Antibody replacements against a Chitinophaga helix-turn-helix protein

The target is a helix-turn-helix protein from Chitinophaga: MAKNRDELSLEKLGKKIRQLKEAKNITDRELAKLAGISSSQVWRLLDGQVNPTYSTLKAIAEVLDVHPGIFFDI

The starting antibody Fv, numbered sequentially along each chain, is: VH: EVQLVESGGGLVKPGGSLRLSCAASGFTLGSYAMNWVRQAPGKGLEWVGRIEPKSYNSPTDYAAPVKGRFTISRDDSKNTLYLQMNSLKSEDTAVYYCTTDVYLYSGGDALAYWGQGTLVTVSS VL: QSVLTQPPSVSGAPGQRVTISCTGSSSNIGRDNFVYWYQQLPGTAPKLIIYGNDKRPSGVPDRFSASKSGPSASLAITGLQAEDEADYYCQSEDFSPDDSAVFGTGTKVTVL

In silico complex, binder last:
Amino acid sequence: MAKNRDELSLEKLGKKIRQLKEAKNITDRELAKLAGISSSQVWRLLDGQVNPTYSTLKAIAEVLDVHPGIFFDI
Amino acid sequence: EVQLVESGGGLVKPGGSLRLSCAASGFTLGSYAMNWVRQAPGKGLEWVGRIEPKSYNSPTDYAAPVKGRFTISRDDSKNTLYLQMNSLKSEDTAVYYCTTDVYLYSGGDALAYWGQGTLVTVSS
Amino acid sequence: QSVLTQPPSVSGAPGQRVTISCTGSSSNIGRDNFVYWYQQLPGTAPKLIIYGNDKRPSGVPDRFSASKSGPSASLAITGLQAEDEADYYCQSEDFSPDDSAVFGTGTKVTVL
């Protein structure tokens, strides 16, 4: 598999997180604050620019009130 | 097209109050995070505070030196941003700019549009 | 409040290259937060010239470039022109309770 497929997965992850964030009606900055990460990290994540750690995904899942396994089925 | 025009600056004594306005044209102000940034004469830029879009119920954040004294609000029907400044101090003397956050893909939330500024002088 | 440190001034002759450093801390640039750069011509409002560490908005000449390494960022102006004489500010987000914008101390560029 080419690196393009991994980039597509990170883009899909970012879109899924954005969808869930909008359903919670919170800002990018509020997501960052509640998840204990910087706004720049949230922006990178939403734009598919970073491969997040498990701890980051778990923190985001807790804020968004979802099971972190949801991010595997994107 | 996109234009921000600040007004309401002037001379005020310490302990006084002043309300600044920022009238927007060419875009819907309530759709963007809006900021106030100030610049004391001959000094650098200092962030004052931010109001988030209407769709997120407009939460606000403030820099520590102004927290509790300054209030940012917005009138969507007039497409106008406000800064209410209370308990003014001499160190609040500055040109006050309103500026718009624009989300730039792969690049963050930049202060992309600025007004020309309005001068507030706090002096005995 | 945090502040990003810049040299007070730099100068160069027309056509030359100047660089402006911007040093932050672990709460902002050193936390891998984005760096933005603004140009402020005399008597005017700041104008965005760099976002996302190294990206130029449409209309900004490619003689402006920027980079970031660790807690530090740098703006370079090549082919220096008289119109580049201005104050330049770096800016980042500070990981404080406020998620505040933090500006650099500002650098005056003088064209000789």

All structures and binding effects here are computed predictions, and none has been measured.

1. Can I order L:D99→Y without expecting to lose binding? No, predicted binding drops sharply. L:D99 in CDR-L3 forms a salt bridge with target R29 and a hydrogen bond to S39 (L: and H: mark the antibody's light and heavy chains, and unprefixed residues are the target's). Tyrosine removes the charge and adds bulk, which probably spoils this pairing, and the variant finds no reliable pose.

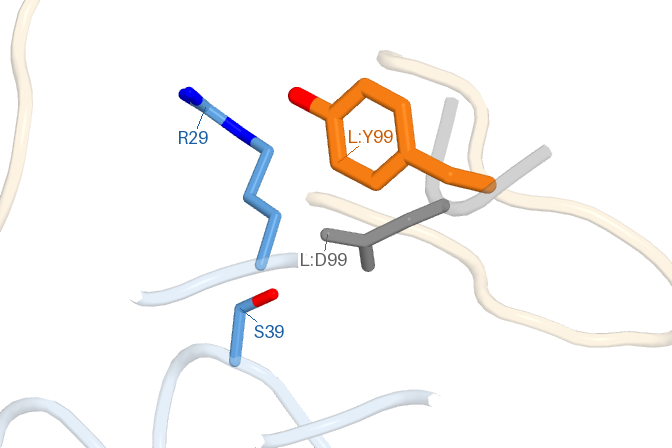
L:D99→Y near R29 and S39, overlaid on the parent pose, with the old side chain gray, the new one orange and target residues blue. In every panel, a dashed line is a polar contact in that particular model; some don't hold up in repeat predictions, and the text doesn't count them.

2. Does H:Y56→F compromise predicted binding relative to the parent sequence, the best design so far? Yes, severely. H:Y56 in CDR-H2 hydrogen-bonds to E22 and lies against E22, N25, I26 and T27. Phenylalanine keeps the ring but lacks the hydroxyl, and its placement is uncertain. This polar patch seems to suit a side chain with a polar group.

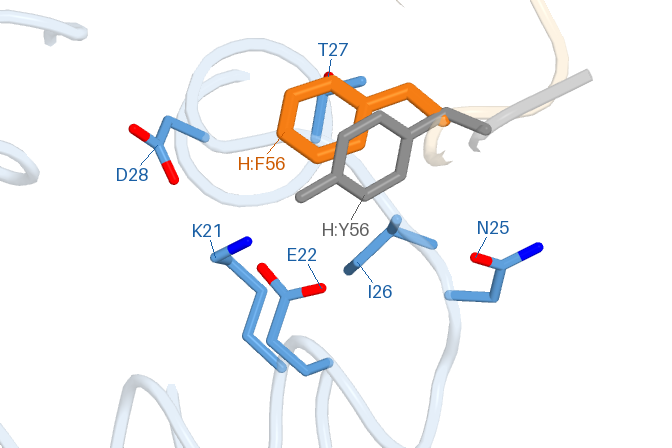
H:Y56→F on the parent pose, with E22, N25, I26 and T27.

3. Is H:Y105→V predicted to be good or bad for binding? Very bad. H:Y105 in CDR-H3 rests against D47 and hydrogen-bonds to its backbone. Valine is short and nonpolar, so it probably cannot reach as tyrosine does, and no dependable complex emerges.

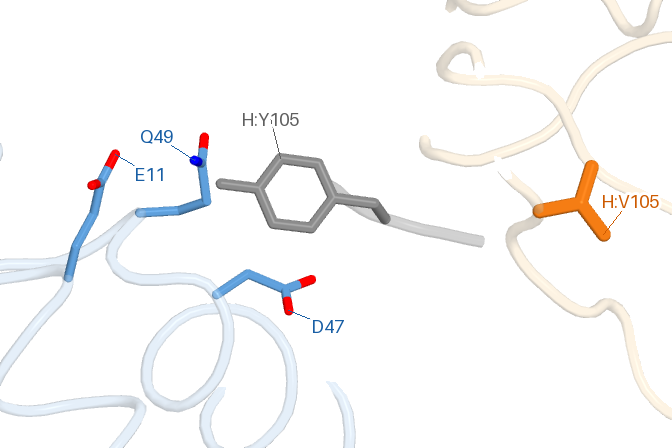
H:Y105→V on the parent pose, with D47 and Q49.

4. Assume L:Y36→S is introduced: is binding predicted to drop? Yes, steeply, with no trustworthy pose. L:Y36 in CDR-L1 only grazes W43, so direct contact does not explain the loss. Its ring may support the neighbouring loops in a way that serine cannot.

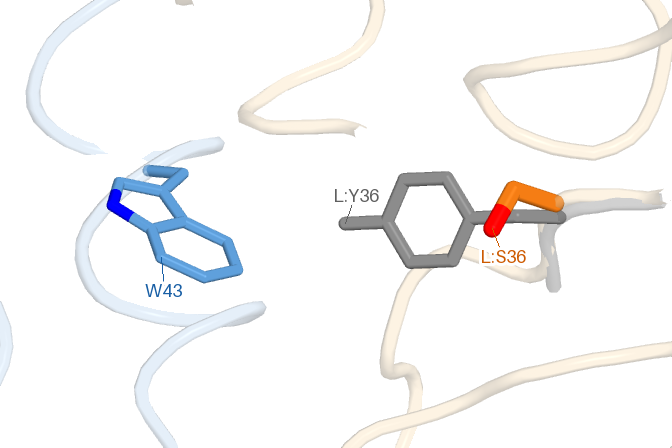
L:Y36→S on the parent pose, with W43.

5. How is predicted binding affected by H:G108→N? Very negatively. H:G108 in CDR-H3 makes only faint contact with W43, and the asparagine variant cannot be placed with confidence. Glycine takes little room and allows unusual backbone angles, either of which may matter here.

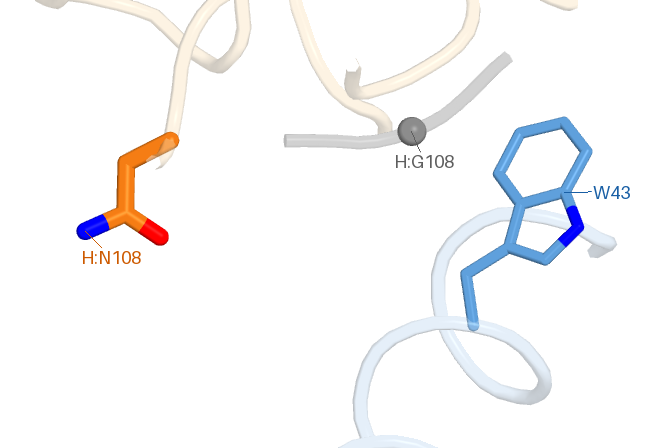
H:G108→N on the parent pose, with W43.

6. Is the H:R50→K variant expected to bind the target worse? Yes, far worse. H:R50 in CDR-H2 lies against R29 despite their like charges. Lysine keeps the charge, yet gives no convincing pose. Arginine's flat guanidinium group can stack on another arginine, which may be what is lost.

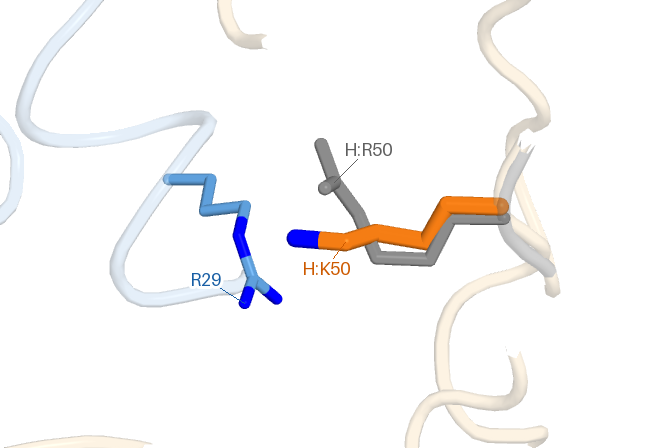
H:R50→K on the parent pose, with R29.

7. Can I order L:F34→Y and expect to keep binding? No, a large loss is predicted. L:F34 in CDR-L1 nestles against S40, W43 and R44, and its backbone hydrogen-bonds to S40. One added hydroxyl leaves the binding mode unresolved, suggesting a site closely fitted to phenylalanine.

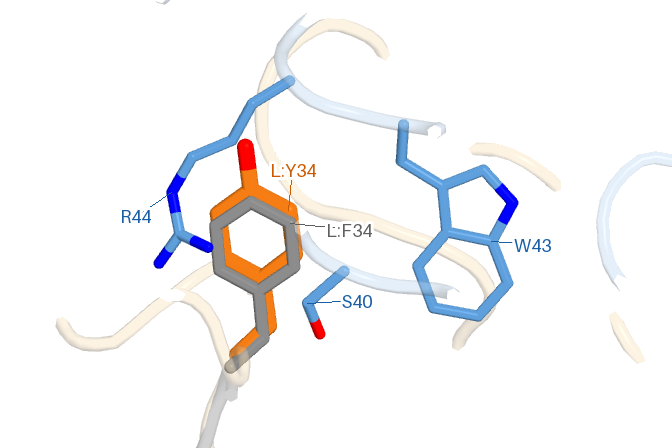
L:F34→Y on the parent pose, with S40, W43 and R44.

8. Does H:R50→H compromise modelled binding relative to the parent sequence? Yes, badly, and the pose is again uncertain. Histidine is mostly neutral and should ease any repulsion from R29, but it is also shorter. Together with the lysine result, this suggests that arginine's shape and hydrogen bonding matter more than charge alone.

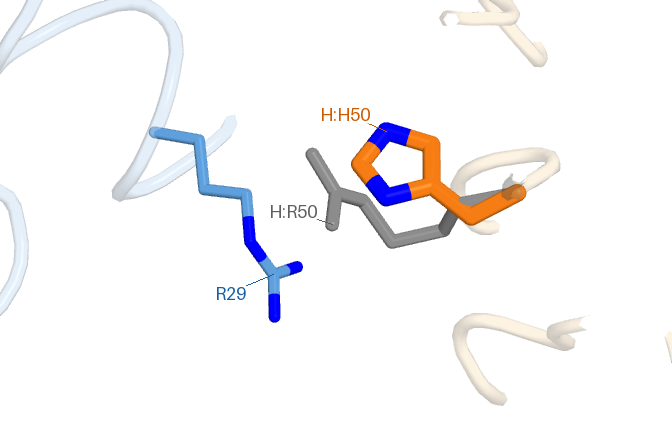
H:R50→H on the parent pose, with R29.

9. Is H:G108→L good or bad for predicted binding? Very bad. Leucine could in principle build on glycine's slight contact with W43, but no reliable pose results. Polar and hydrophobic side chains both fare poorly, which points to limited space or backbone geometry.

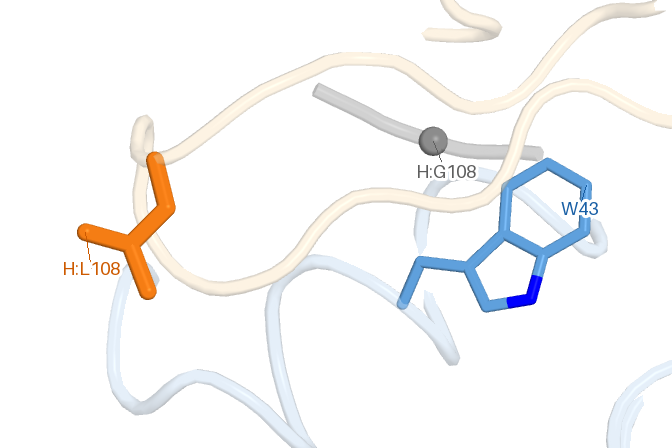
H:G108→L on the parent pose, with W43.

10. Assume H:D109→S is introduced: is binding predicted to drop? No, it is predicted to rise greatly. Serine at this CDR-H3 position gives up the salt bridge to R29 but stays against W43. Elsewhere, H:Y105 gains a hydrogen bond to Q49, H:S106 packs against Q49, and L:R31 meets S38. R29 still has H:E52, H:D101 and L:D99 as partners, so a fourth acid may cost more to bury than it repays. This variant becomes the parent sequence.

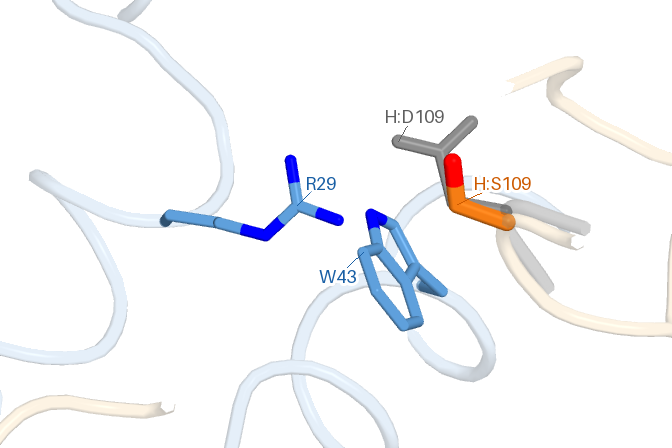
H:D109→S, with R29 and W43.

11. How does H:Y103→T affect predicted binding? It weakens it greatly. In the parent sequence, H:Y103 of CDR-H3 hydrogen-bonds to R18 and D47 and lies against W43 and D47. Threonine retains a hydroxyl but probably lacks the reach and flat surface for these contacts, and the variant has no well-defined pose.

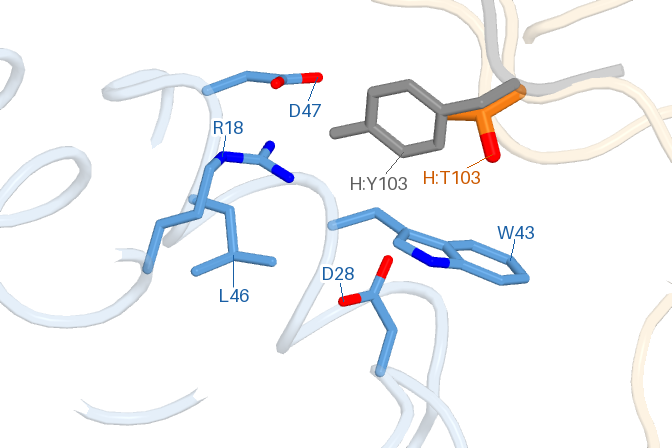
H:Y103→T on the parent pose, with R18, W43 and D47.

12. Is the L:F95→D variant predicted to bind worse? No, better. L:F95 in CDR-L3 lies against G36, I37 and S38, whereas aspartate makes no lasting contact with the target. The contacts do not explain the gain, though a charged side chain may be more comfortable at a partly exposed position. The replacement joins H:D109→S in the parent sequence.

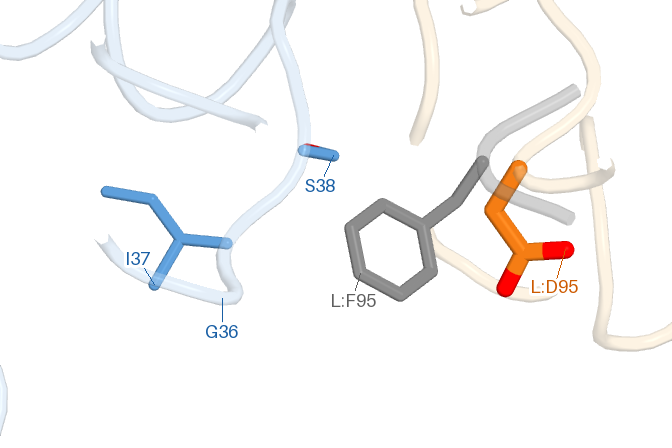
L:F95→D, with G36, I37 and S38.

13. Can I order H:L104→S without expecting to lose binding? No, predicted binding falls a long way. H:L104 in CDR-H3 only brushes D47, and serine holds no steady contact. The pose shifts, H:Y103 loses its hydrogen bond and packing with D47, and H:Y105 loses its bond to the D47 backbone. Leucine probably braces the two tyrosines that flank it.

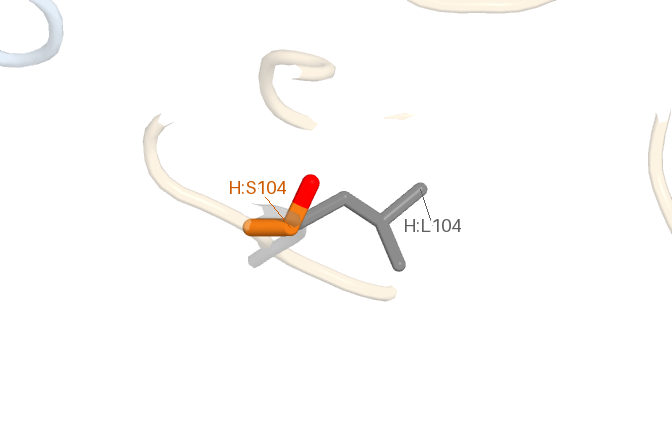
H:L104→S, with no target residue close enough to be drawn.

14. Does L:F34→L compromise predicted binding relative to the parent sequence? Yes, heavily. Leucine stays hydrophobic but takes the flat ring away from S40, W43 and R44, and the complex cannot be modelled with confidence. Since tyrosine also fares poorly, the site appears to favor an unsubstituted phenyl ring.

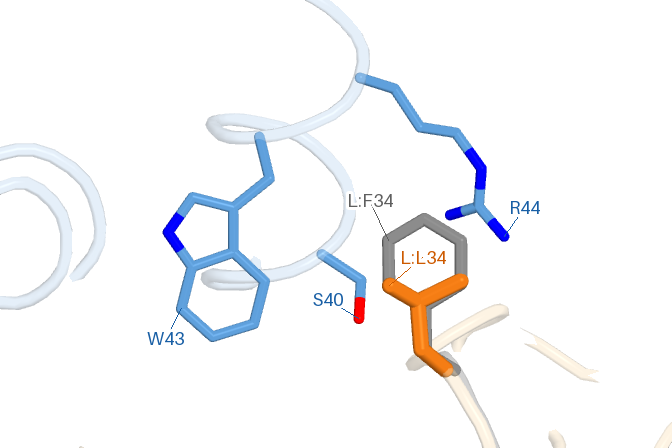
L:F34→L on the parent pose, with S40, W43 and R44.

15. Is H:Y56→H expected to be good or bad for binding? Bad. Tyrosine in the current parent sequence hydrogen-bonds to both K21 and E22. Histidine keeps the E22 bond and the packing on I26 and T27, but loses the K21 bond and the packing on E22 and N25. The backbone bond from H:S55 to N25 also goes. The smaller ring seems to cover too little of the patch.

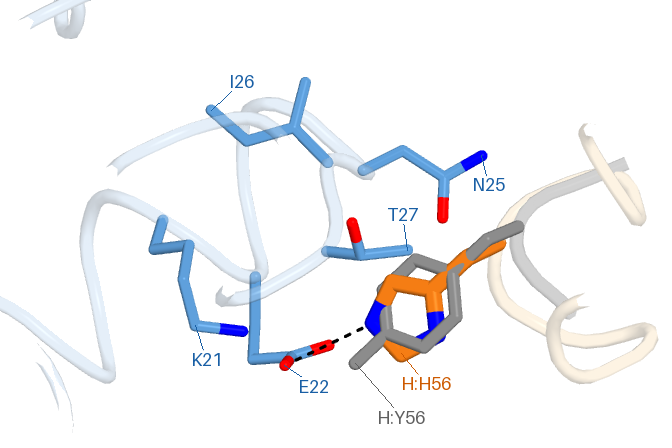
H:Y56→H, with K21, E22, N25, I26 and T27.

16. Assume H:E52→K is introduced: is binding predicted to drop? Yes, by a lot. H:E52 in CDR-H2 lies against T27 and forms a salt bridge with R29. The variant adopts a different pose, with lysine against W43 instead. Reversing the charge beside R29 probably turns attraction into repulsion.

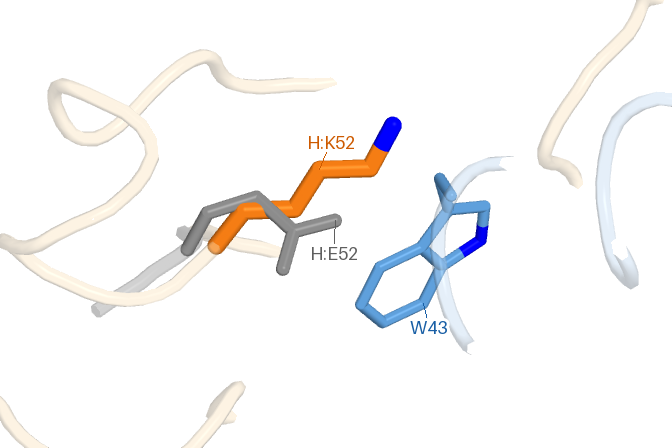
H:E52→K with W43, the old binder overlaid on the new pose.

17. How is modelled binding affected by H:Y56→Q? Negatively. Of tyrosine's contacts, glutamine retains only the packing on T27. H:P59 gains contact with T27, but H:S55 loses its backbone bond to N25. Glutamine does less harm than phenylalanine even without a bond to E22, so polarity may help beyond that one bond.

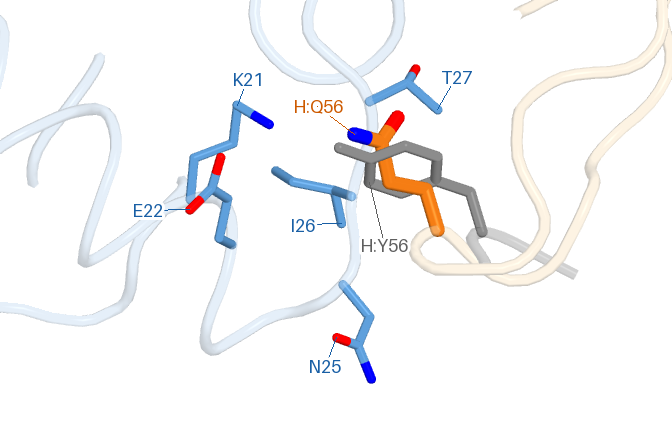
H:Y56→Q, with K21, E22, N25, I26 and T27.

18. Is the H:G108→V variant predicted to bind worse? Yes, much worse. Glycine's light touch on W43 gives way to no stable contact, while H:Y103 lets go of D47 and H:Y105 loses its bond to the D47 backbone. As with asparagine and leucine, the added side chain plausibly distorts CDR-H3.

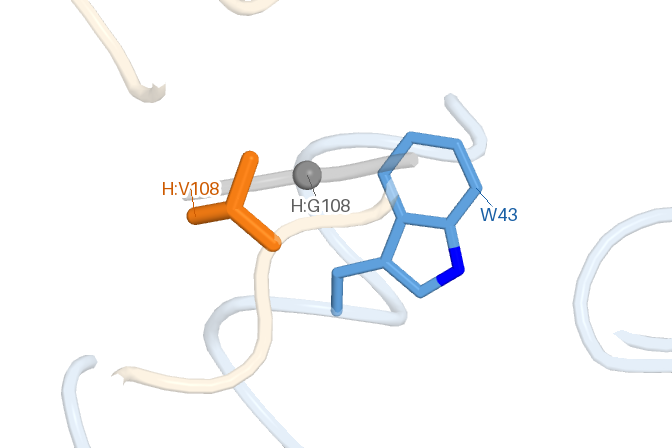
H:G108→V, with W43.

The best design carries H:D109→S + L:F95→D and is predicted to bind far better than the start, with moderate confidence in its interface. Its sequence is: VH: EVQLVESGGGLVKPGGSLRLSCAASGFTLGSYAMNWVRQAPGKGLEWVGRIEPKSYNSPTDYAAPVKGRFTISRDDSKNTLYLQMNSLKSEDTAVYYCTTDVYLYSGGSALAYWGQGTLVTVSS VL: QSVLTQPPSVSGAPGQRVTISCTGSSSNIGRDNFVYWYQQLPGTAPKLIIYGNDKRPSGVPDRFSASKSGPSASLAITGLQAEDEADYYCQSEDDSPDDSAVFGTGTKVTVL

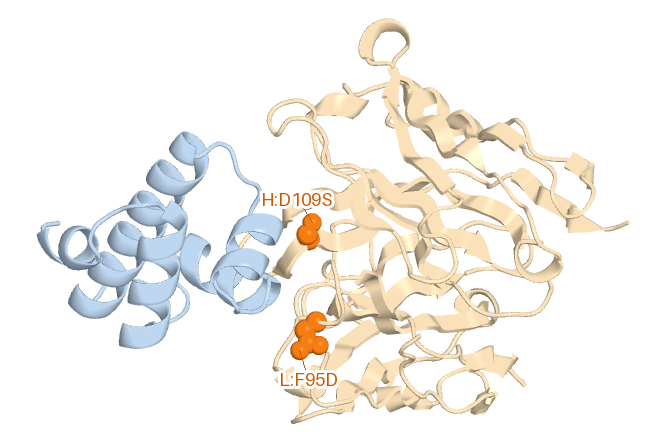
The final complex, with the target pale blue, the binder pale orange and the side chains that differ from the start as orange spheres.

For this target, the predictions favor acidic partners for R29 at H:E52 and L:D99, with arginine retained at H:R50. H:D101 also pairs with R29, though it is not varied here. Around W43 and D47 they favor aromatic side chains: phenylalanine at L:F34, and tyrosines at H:Y103 and H:Y105 that combine packing with hydrogen bonds. The patch from K21 to T27 is best served by H:Y56, which offers both a broad ring and a polar tip. Small, neutral H:S109 and acidic L:D95 are preferred over the starting residues, even though each gives up contacts.

The predictions argue against reversing the charge at H:E52, returning a fourth acid to R29 at position H:109, or assuming that similar side chains are interchangeable. They also favor leaving H:G108, H:L104 and L:Y36 alone, since these residues hardly meet the target but appear to hold the binding loops in shape.